Designing a nanobody against a PqqD family protein

A glutamine projects from a helix of the target, a bacterial PqqD family protein, and the starting nanobody gathers around it with both hydrogen bonds and nonpolar contacts. Nearby, the binder's CDR3 loop pairs backbone to backbone with a target strand. Nothing here is measured: all structures and outcomes are computed predictions.

Target sequence: MNASTGQLDIKFEKNPSVVTRKVAGETILVPITKSIGNEPCLYTLDDTATFLWERLDGQRTGRDLVNELALSYEVGQEQAVTDVQAFLEQLKSVELVRSL

Starting binder sequence: QVQLQESGGGLVQAGGSLRLSCAASGHVNLIKTVGWFRQAPGKEREFVGAINWSDSSTSYADSVKDRFTISRDNAKNTVYLEMNNLKPEDTAVYYCAAELELTLIKPIGPPVLYWGQGTQVTVSS

Modelled complex:
């Protein structure tokens, strides 16, 4: 069981099987690979999620994402940690990202 | 990914009882709702009942209300379906399904559900 905040020290990249599209100002994620036994789905991202998604480049760690979110959105470090951790956990749960 | 595994199915006589289990693993902290569904031969899968992960509130289909009870064990990440006063029409493959709470990456269309493999319940007359 991993209960630590060690995810903040891990680098993340977009899953290569996910295509990003911009439609009417919205960011849409299109997974190309279908999961056996689960329904395929498209995802939409709000502005904050889009900001983070665009920075998943295999070079930035979770902590890098926290710092950039806090700076760009003028939010406190604690809130930025919470937001980035929730974002990464949700992306991992549906296989939109990979950790390095 | 959330993985679900049902167990506890079997053969039971009418009027009898069974308890099914649905064990969850993986990203269990994202679970919003766990539902029970069933599919009889030649019929569409139908809703049986559900439990909300946050407050343990439950809901049931009219056909099983007052006979079935859903509960959970947080320590084991397991949801139970207690089935009492079973009838032959309860014969079906029973599935659990989890709906994840995805607040920052929103699915387009119906909620995303993760399904178990199912467990057979057979009620003989």
């Amino acid at each position: 069981m991993n209960a630590s905040t060690g995810q903040l020290d891990i680098k993340f990249e977009k899953n290569p099987s996910v295509v990003t599209r911009k439609v009417a100002g919205e960011t849409i994620l299109v997974p190309i690979t279908k999961s056996i036994g689960n329904e395929p789905c498209l995802y939409t991202l709000d502005d904050t999620a889009t900001f983070l998604w665009e920075r998943l480049d295999g070079q930035r760690t979770g902590r890098d994402l926290v710092n950039e979110l806090a700076l760009s959105y003028e939010v406190g470090q604690e809130q930025a940690v919470t937001d980035v951790q929730a974002f990464l956990e949700q992306l991992k749960s549906v296989e939109l990202v990979r950790s390095l | 990914q959330v993985q679900l595994q049902e167990s506890g199915g079997g053969l039971v006589q009418a009027g009898g009882s069974l308890r099914l289990s649905c064990a969850a693993s993986g990203h269990v902290n994202l679970i919003k709702t766990v539902g029970w569904f069933r599919q009889a031969p030649g019929k569409e899968r139908e809703f049986v009942g559900a439990i909300n992960w946050s407050d343990s509130s439950t809901s049931y289909a009219d056909s099983v209300k007052d006979r079935f009870t859903i509960s959970r064990d947080n320590a084991k990440n397991t949801v139970y379906l207690e089935m009492n006063n079973l009838k032959p029409e309860d014969t079906a493959v029973y599935y659990c399904a989890a709906e994840l709470e995805l607040t920052l990456i929103k699915p387009i269309g119906p909620p995303v559900l993760y399904w178990g493999q199912g467990t057979q319940v057979t009620v003989s007359s």

That glutamine is Gln90. Each variant makes one edit to the binder and is compared with the parent sequence, meaning the best design so far. An edit is carried forward only if it improves the prediction.

Versus the parent sequence, the variant with isoleucine in place of Val34 is predicted to be about as good a binder. Neither side chain at this CDR1 position keeps steady contact with the target, so the extra carbon presumably has little to offer.

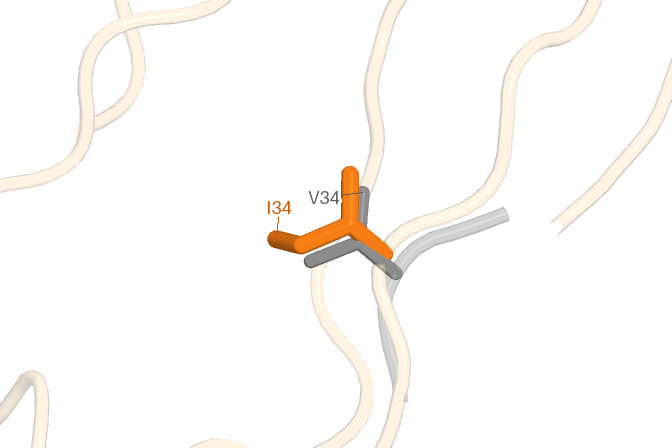
Isoleucine (orange) in place of Val34 (gray), with no target residue (blue in other close-ups) near enough to draw. The close-ups each come from a single predicted structure, whose polar contacts are dashed; the text goes by what most predictions agree on, which may be fewer bonds.

Were the binder to take on phenylalanine in place of Leu30, the predicted result would be weaker binding. This CDR1 leucine rests against Glu89 and Gln90 of the target helix. The ring may be too bulky there, but the model cannot place it reliably, so the cause is uncertain.

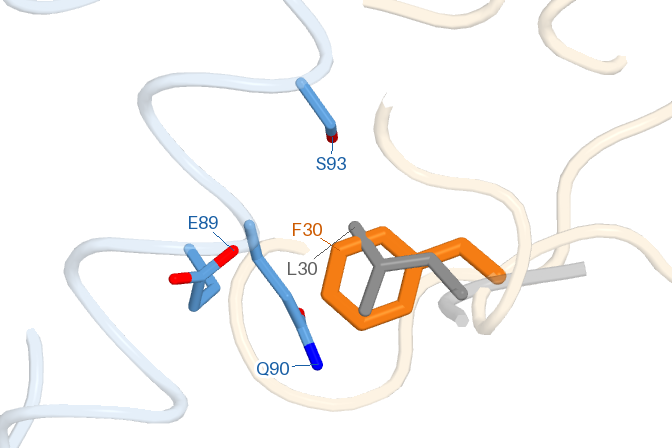
Phenylalanine in place of Leu30, with target Glu89, Gln90 and Ser93.

With arginine in place of Asn29, predicted binding is about the same. The CDR1 asparagine only grazes target Glu89, whereas arginine forms a salt bridge with it. Meanwhile binder Ile105 loses target Phe87, and binder Ile108 loses target Ile28. These losses, or competition from water, may cancel the benefit of pairing charges.

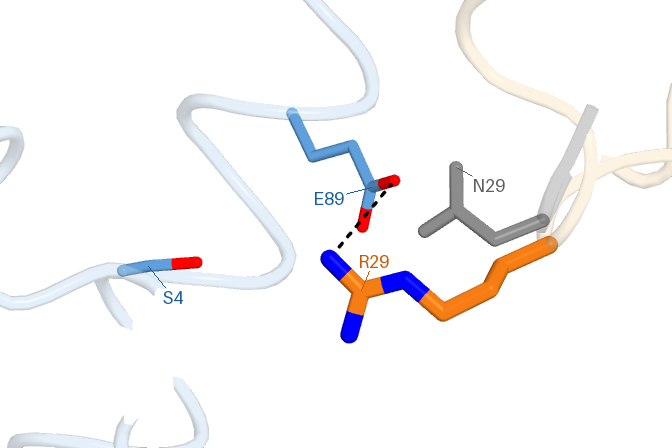
Arginine in place of Asn29, with target Ser4 and Glu89.

The variant with isoleucine in place of Leu102 is expected to bind more weakly than the parent sequence. This CDR3 leucine leans on target Gln90, and its replacement has no dependable modelled position. Branching closer to the backbone could disturb the loop, though no contacts confirm this.

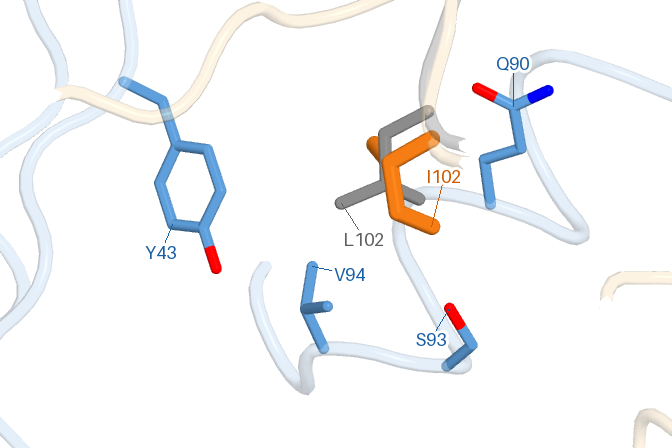
Isoleucine in place of Leu102, with target Tyr43, Gln90, Ser93 and Val94.

Putting lysine in place of Leu30 would reduce predicted binding. A positive charge might seem suited to target Glu89, but leucine's contact with that residue and Gln90 gives way to an uncertain placement. Perhaps what matters here is covering the carbon portions of those polar side chains.

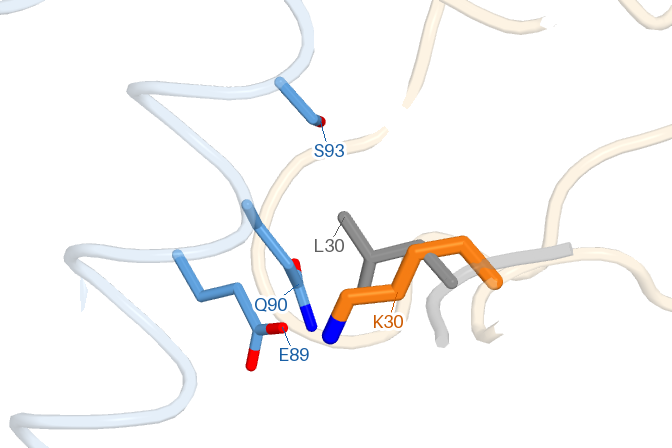
Lysine in place of Leu30, with target Glu89, Gln90 and Ser93.

With tryptophan in place of Leu104, modelled binding is stronger. The CDR3 leucine touches target Ala86, Phe87 and Gln90, and its backbone hydrogen-bonds to Gln90. Tryptophan keeps all this and also reaches target Thr48, Ala49 and Asp83, suggesting that its broad ring fills a space between helices that leucine only partly occupies. Next door, binder Ile105 trades target Phe87 for Tyr43 and Leu96, and binder Lys106 settles against target Thr44. The edit is carried forward.

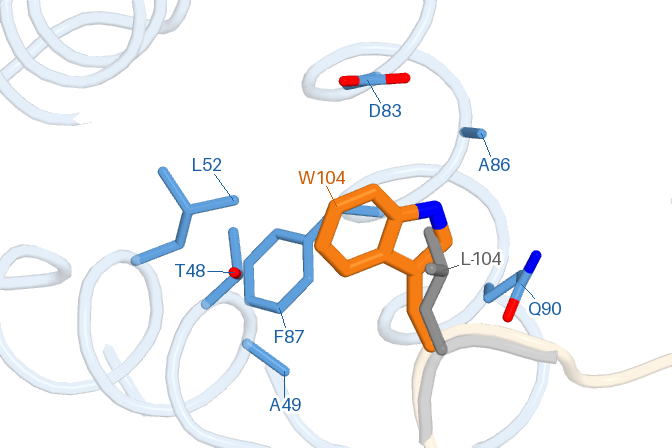
Tryptophan in place of Leu104, with target Thr48, Ala49, Asp83, Ala86, Phe87 and Gln90.

Versus this new parent sequence, the variant with lysine in place of Tyr114 is predicted to bind about equally well. Both CDR3 residues donate a hydrogen bond to the backbone of target Ser93, which may explain the tie. Contacts shift elsewhere with little net effect.

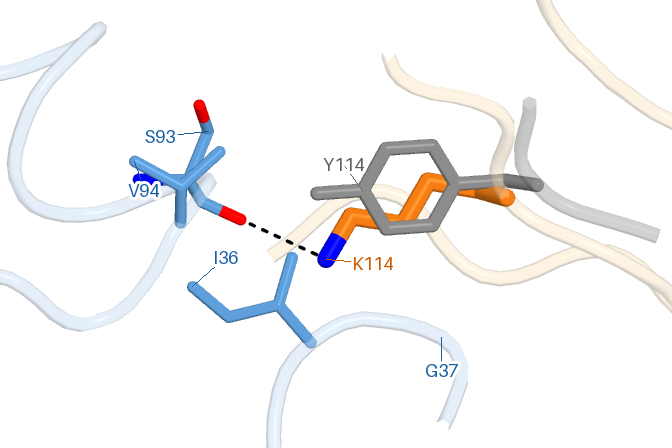
Lysine in place of Tyr114, with target Ile36, Gly37, Ser93 and Val94.

Were the binder to take on phenylalanine in place of Tyr114, predicted binding would improve. Removing the hydroxyl ends the hydrogen bond to target Ser93, and the ring lies against target Gly37 instead. A polar group must shed water to bond with a partner, so a plain ring may be the better bargain here. Phe114 joins the parent sequence.

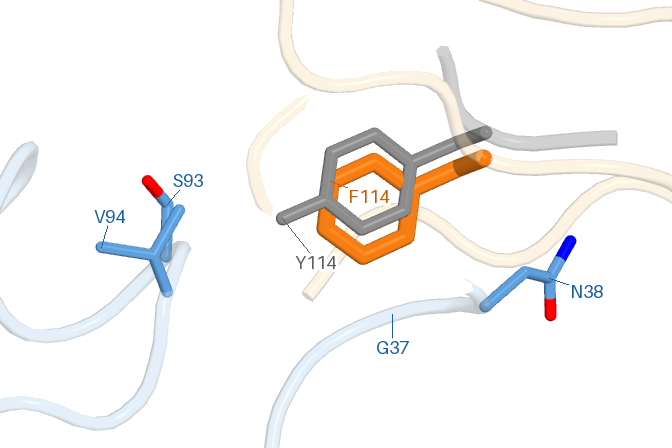
Phenylalanine in place of Tyr114, with target Gly37, Asn38, Ser93 and Val94.

With proline in place of Val112, computed binding is stronger. The CDR3 valine touches target Cys41 and Tyr43, while proline touches only Cys41, so the contacts do not explain the gain. Proline restricts the backbone and may hold the loop nearer its bound shape. This edit is also kept.

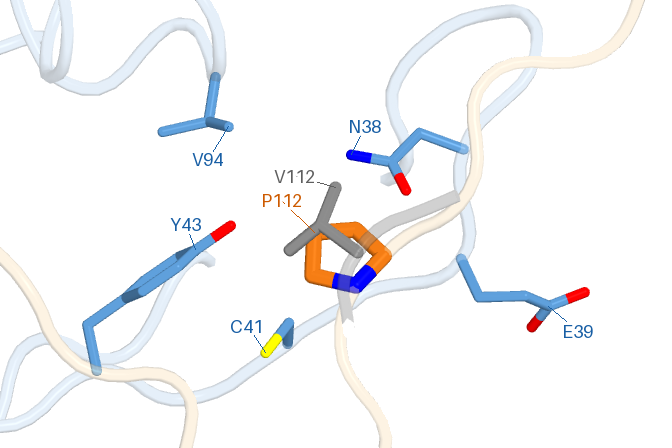
Proline in place of Val112, with target Asn38, Glu39, Cys41, Tyr43 and Val94.

The variant with tyrosine back in place of Phe114 is predicted to be a weaker binder than the parent sequence. With Pro112 present, phenylalanine sits against target Val94. Tyrosine exchanges that contact for the hydrogen bond to target Ser93, while binder His27 loses its bond to target Glu89 and binder Ile108 parts from target Ile28. The preference for phenylalanine thus survives the nearby edit.

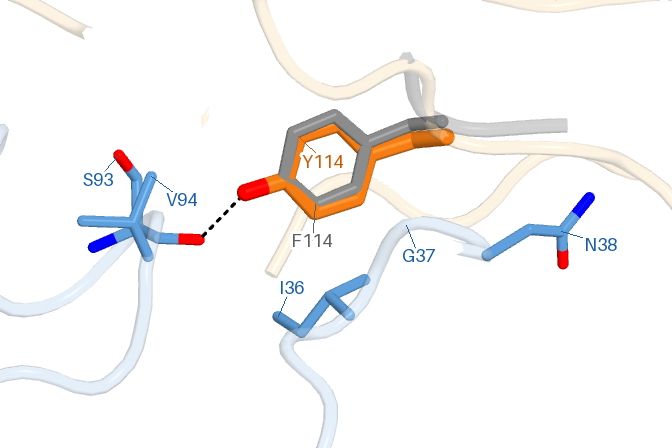
Tyrosine in place of Phe114, with target Gly37, Asn38, Ser93 and Val94.

Putting arginine in place of Lys106 would leave predicted binding essentially unchanged. Either CDR3 residue lies against target Thr44 and pairs with it through a backbone hydrogen bond, which needs no particular side chain. Binder His27 loses its bond to target Glu89 at no evident cost.

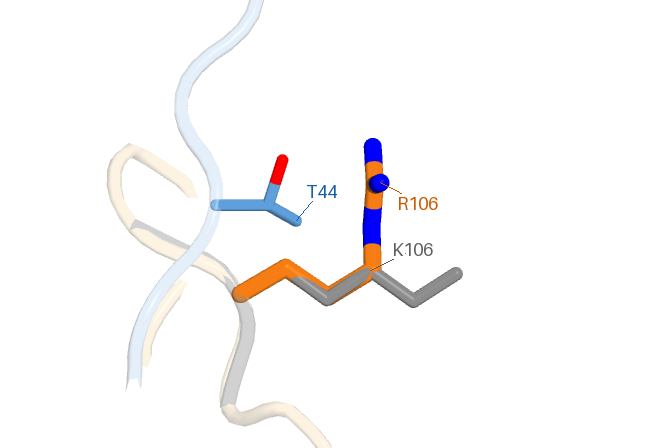
Arginine in place of Lys106, with target Thr44.

With leucine in place of Pro107, modelled binding is much weaker. Both residues touch target Cys41 and Tyr43, so the local contacts do not account for the drop. Elsewhere, binder Trp104 gains target Leu52, but binder Ile105 loses target Leu96 and binder His27 leaves target Glu89. Proline plausibly sets the CDR3 shape that seats its neighbours.

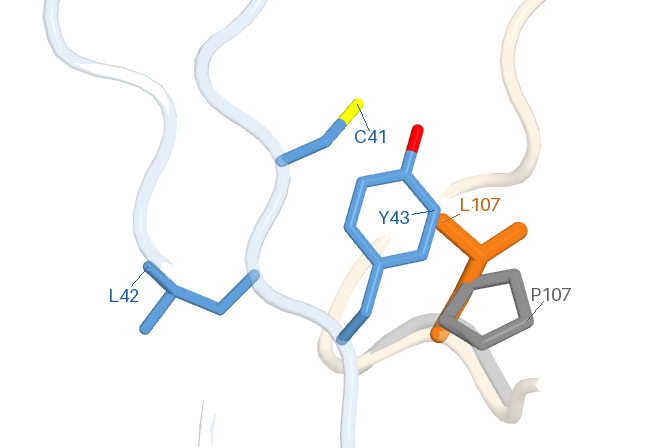
Leucine in place of Pro107, with target Cys41, Leu42 and Tyr43.

Versus the parent sequence, the variant with valine in place of Ile108 is expected to be a similarly good binder. The shorter CDR3 residue gives up target Ile28 and Thr44, yet still touches Leu42 and Tyr43 and keeps the backbone pairing with Leu42. The retained interactions appear to be the important ones.

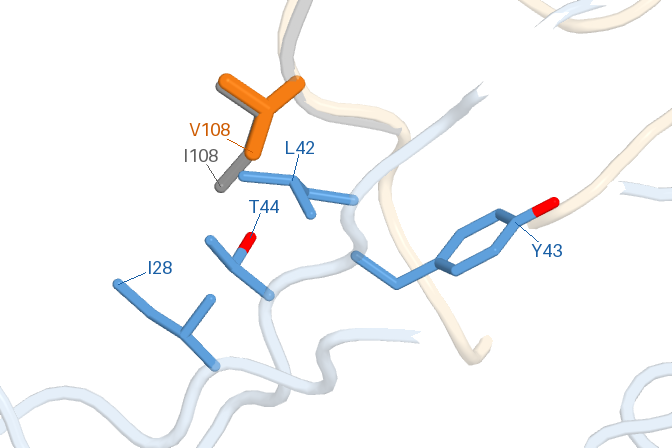
Valine in place of Ile108, with target Ile28, Leu42, Tyr43 and Thr44.

Were the binder to take on glutamate in place of Leu30, the predicted result would be a large loss of binding. Where leucine fits against target Glu89 and Gln90, glutamate merely brushes them and Ser93. Repulsion from Glu89 probably adds to the cost of losing leucine, which would explain why this edit fares especially poorly.

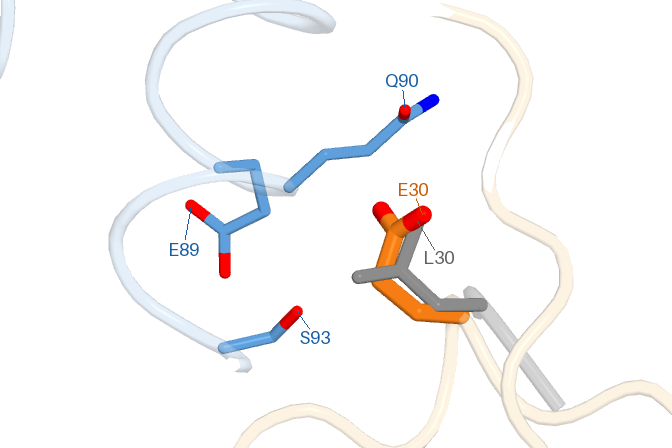
Glutamate in place of Leu30, with target Glu89, Gln90 and Ser93.

With aspartate in place of Glu101, computed binding is about the same. Both acids make only glancing contact with target Gln90, so shortening this CDR3 side chain while keeping its charge seems to disturb little.

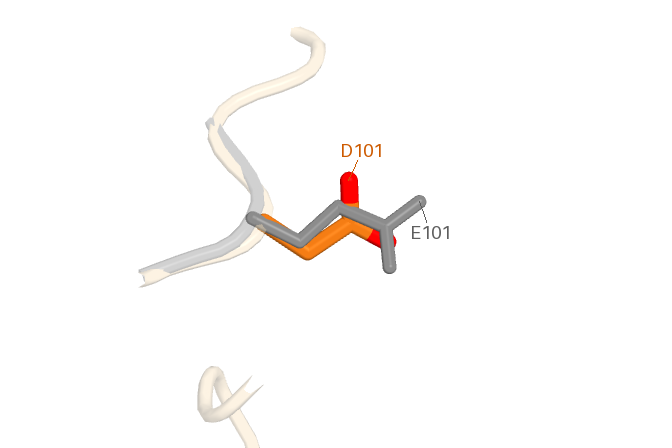
Aspartate in place of Glu101, with no target residue near enough to draw.

The variant with methionine in place of Pro107 is predicted to be a far weaker binder than the parent sequence. Contact with target Cys41 and Tyr43 persists, and binder Trp104 again gains target Leu52. However, binder Ile105 and Ile108 lose target Leu96 and Ile28 respectively, and binder His27 loses its hydrogen bond. That flexible methionine fares like branched leucine points again to proline's backbone constraint.

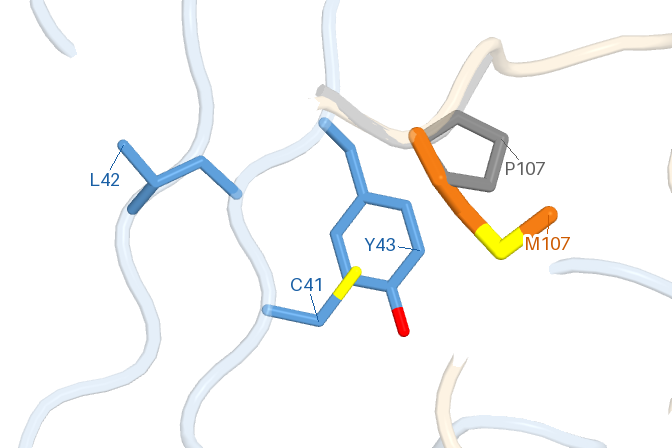
Methionine in place of Pro107, with target Cys41, Leu42 and Tyr43.

Putting leucine in place of Phe114 would weaken predicted binding. The ring's contact with target Val94 disappears, and leucine scarcely reaches target Gly37. Being nonpolar is apparently not enough, and the position seems to need phenylalanine's length or flat face as well.

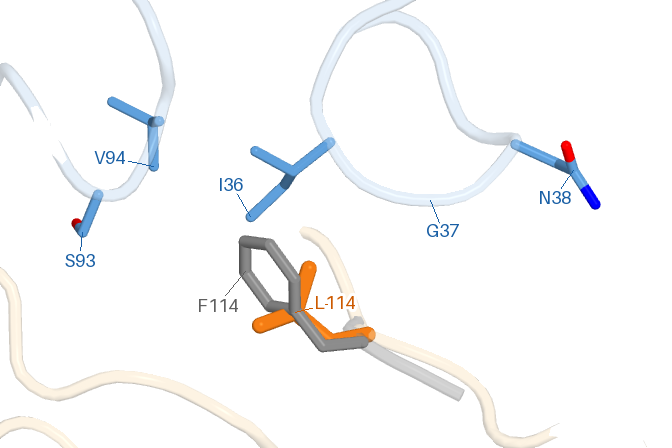
Leucine in place of Phe114, with target Gly37, Asn38, Ser93 and Val94.

With phenylalanine in place of Trp104, modelled binding is weaker. The smaller residue keeps most contacts, including the backbone hydrogen bond to target Gln90, and adds a backbone pairing with target Asp46. Yet it no longer presses against Gln90, while binder Ile105 loses target Leu96 and binder His27 its bond to target Glu89. As with leucine, the likely shortfall is incomplete filling of the space.

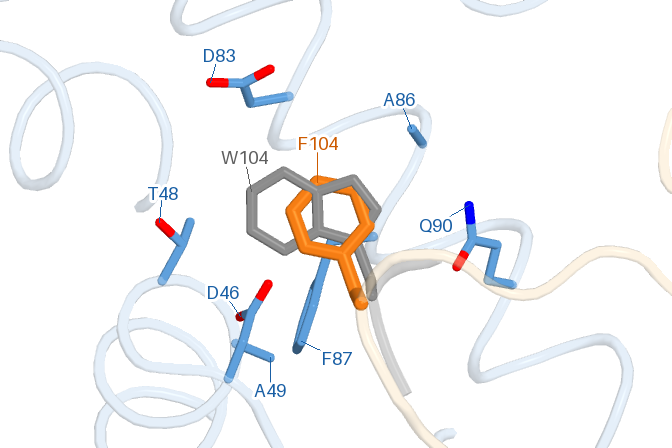
Phenylalanine in place of Trp104, with target Asp46, Thr48, Ala49, Asp83, Phe87 and Gln90.

Versus the parent sequence, the variant with glutamine in place of Ile105 is expected to be much the weaker binder. This CDR3 isoleucine nestles among target Tyr43, Leu45, Gln90, Leu91 and Leu96, of which glutamine retains only Tyr43. The binder shifts, and its Trp104 moves from target Thr48 and Asp83 to Tyr43 and Leu45. A largely hydrophobic pocket probably cannot satisfy the amide's need for hydrogen bonds.

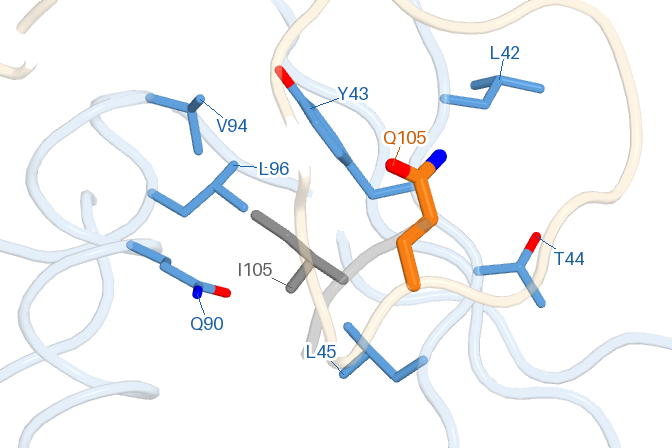
Glutamine in place of Ile105, with target Tyr43, Leu45, Gln90, Val94 and Leu96.

The best design overall carries tryptophan in place of Leu104, proline in place of Val112 and phenylalanine in place of Tyr114. It is predicted to bind far better than the starting nanobody, and its interface is modelled with confidence.

Final binder sequence: QVQLQESGGGLVQAGGSLRLSCAASGHVNLIKTVGWFRQAPGKEREFVGAINWSDSSTSYADSVKDRFTISRDNAKNTVYLEMNNLKPEDTAVYYCAAELELTWIKPIGPPPLFWGQGTQVTVSS

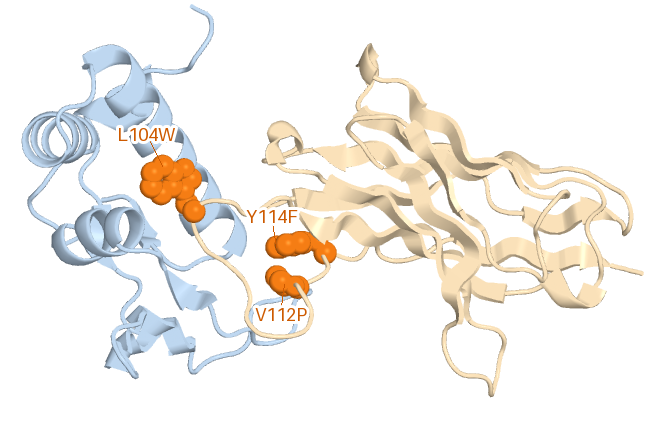
The final complex, with the target pale blue, the binder pale orange and the side chains that differ from the start as orange spheres.

Against this target, the predictions favor a hydrophobic core in the binder's CDR3: a tryptophan at 104 spanning the helices, and a nonpolar side chain such as isoleucine at 105 in the leucine-lined pocket. They favor leucines at binder positions 30 and 102 against target Gln90, a phenylalanine at 114 beside target Val94, and prolines at 107 and 112, probably to shape the loop. Binder positions 106 and 108 pair with the target backbone and tolerate conservative edits, as do the more peripheral positions 34 and 101.

The predictions argue against a polar side chain at binder position 105, an acid at 30 and the replacement of Pro107, which bring the largest losses. They also disfavor lysine or phenylalanine at 30, isoleucine at 102, smaller side chains at 104, and tyrosine or leucine at 114. An added salt bridge or hydrogen bond does not by itself improve predicted binding here, and the better designs are those with close nonpolar fit and, apparently, a firmly shaped loop.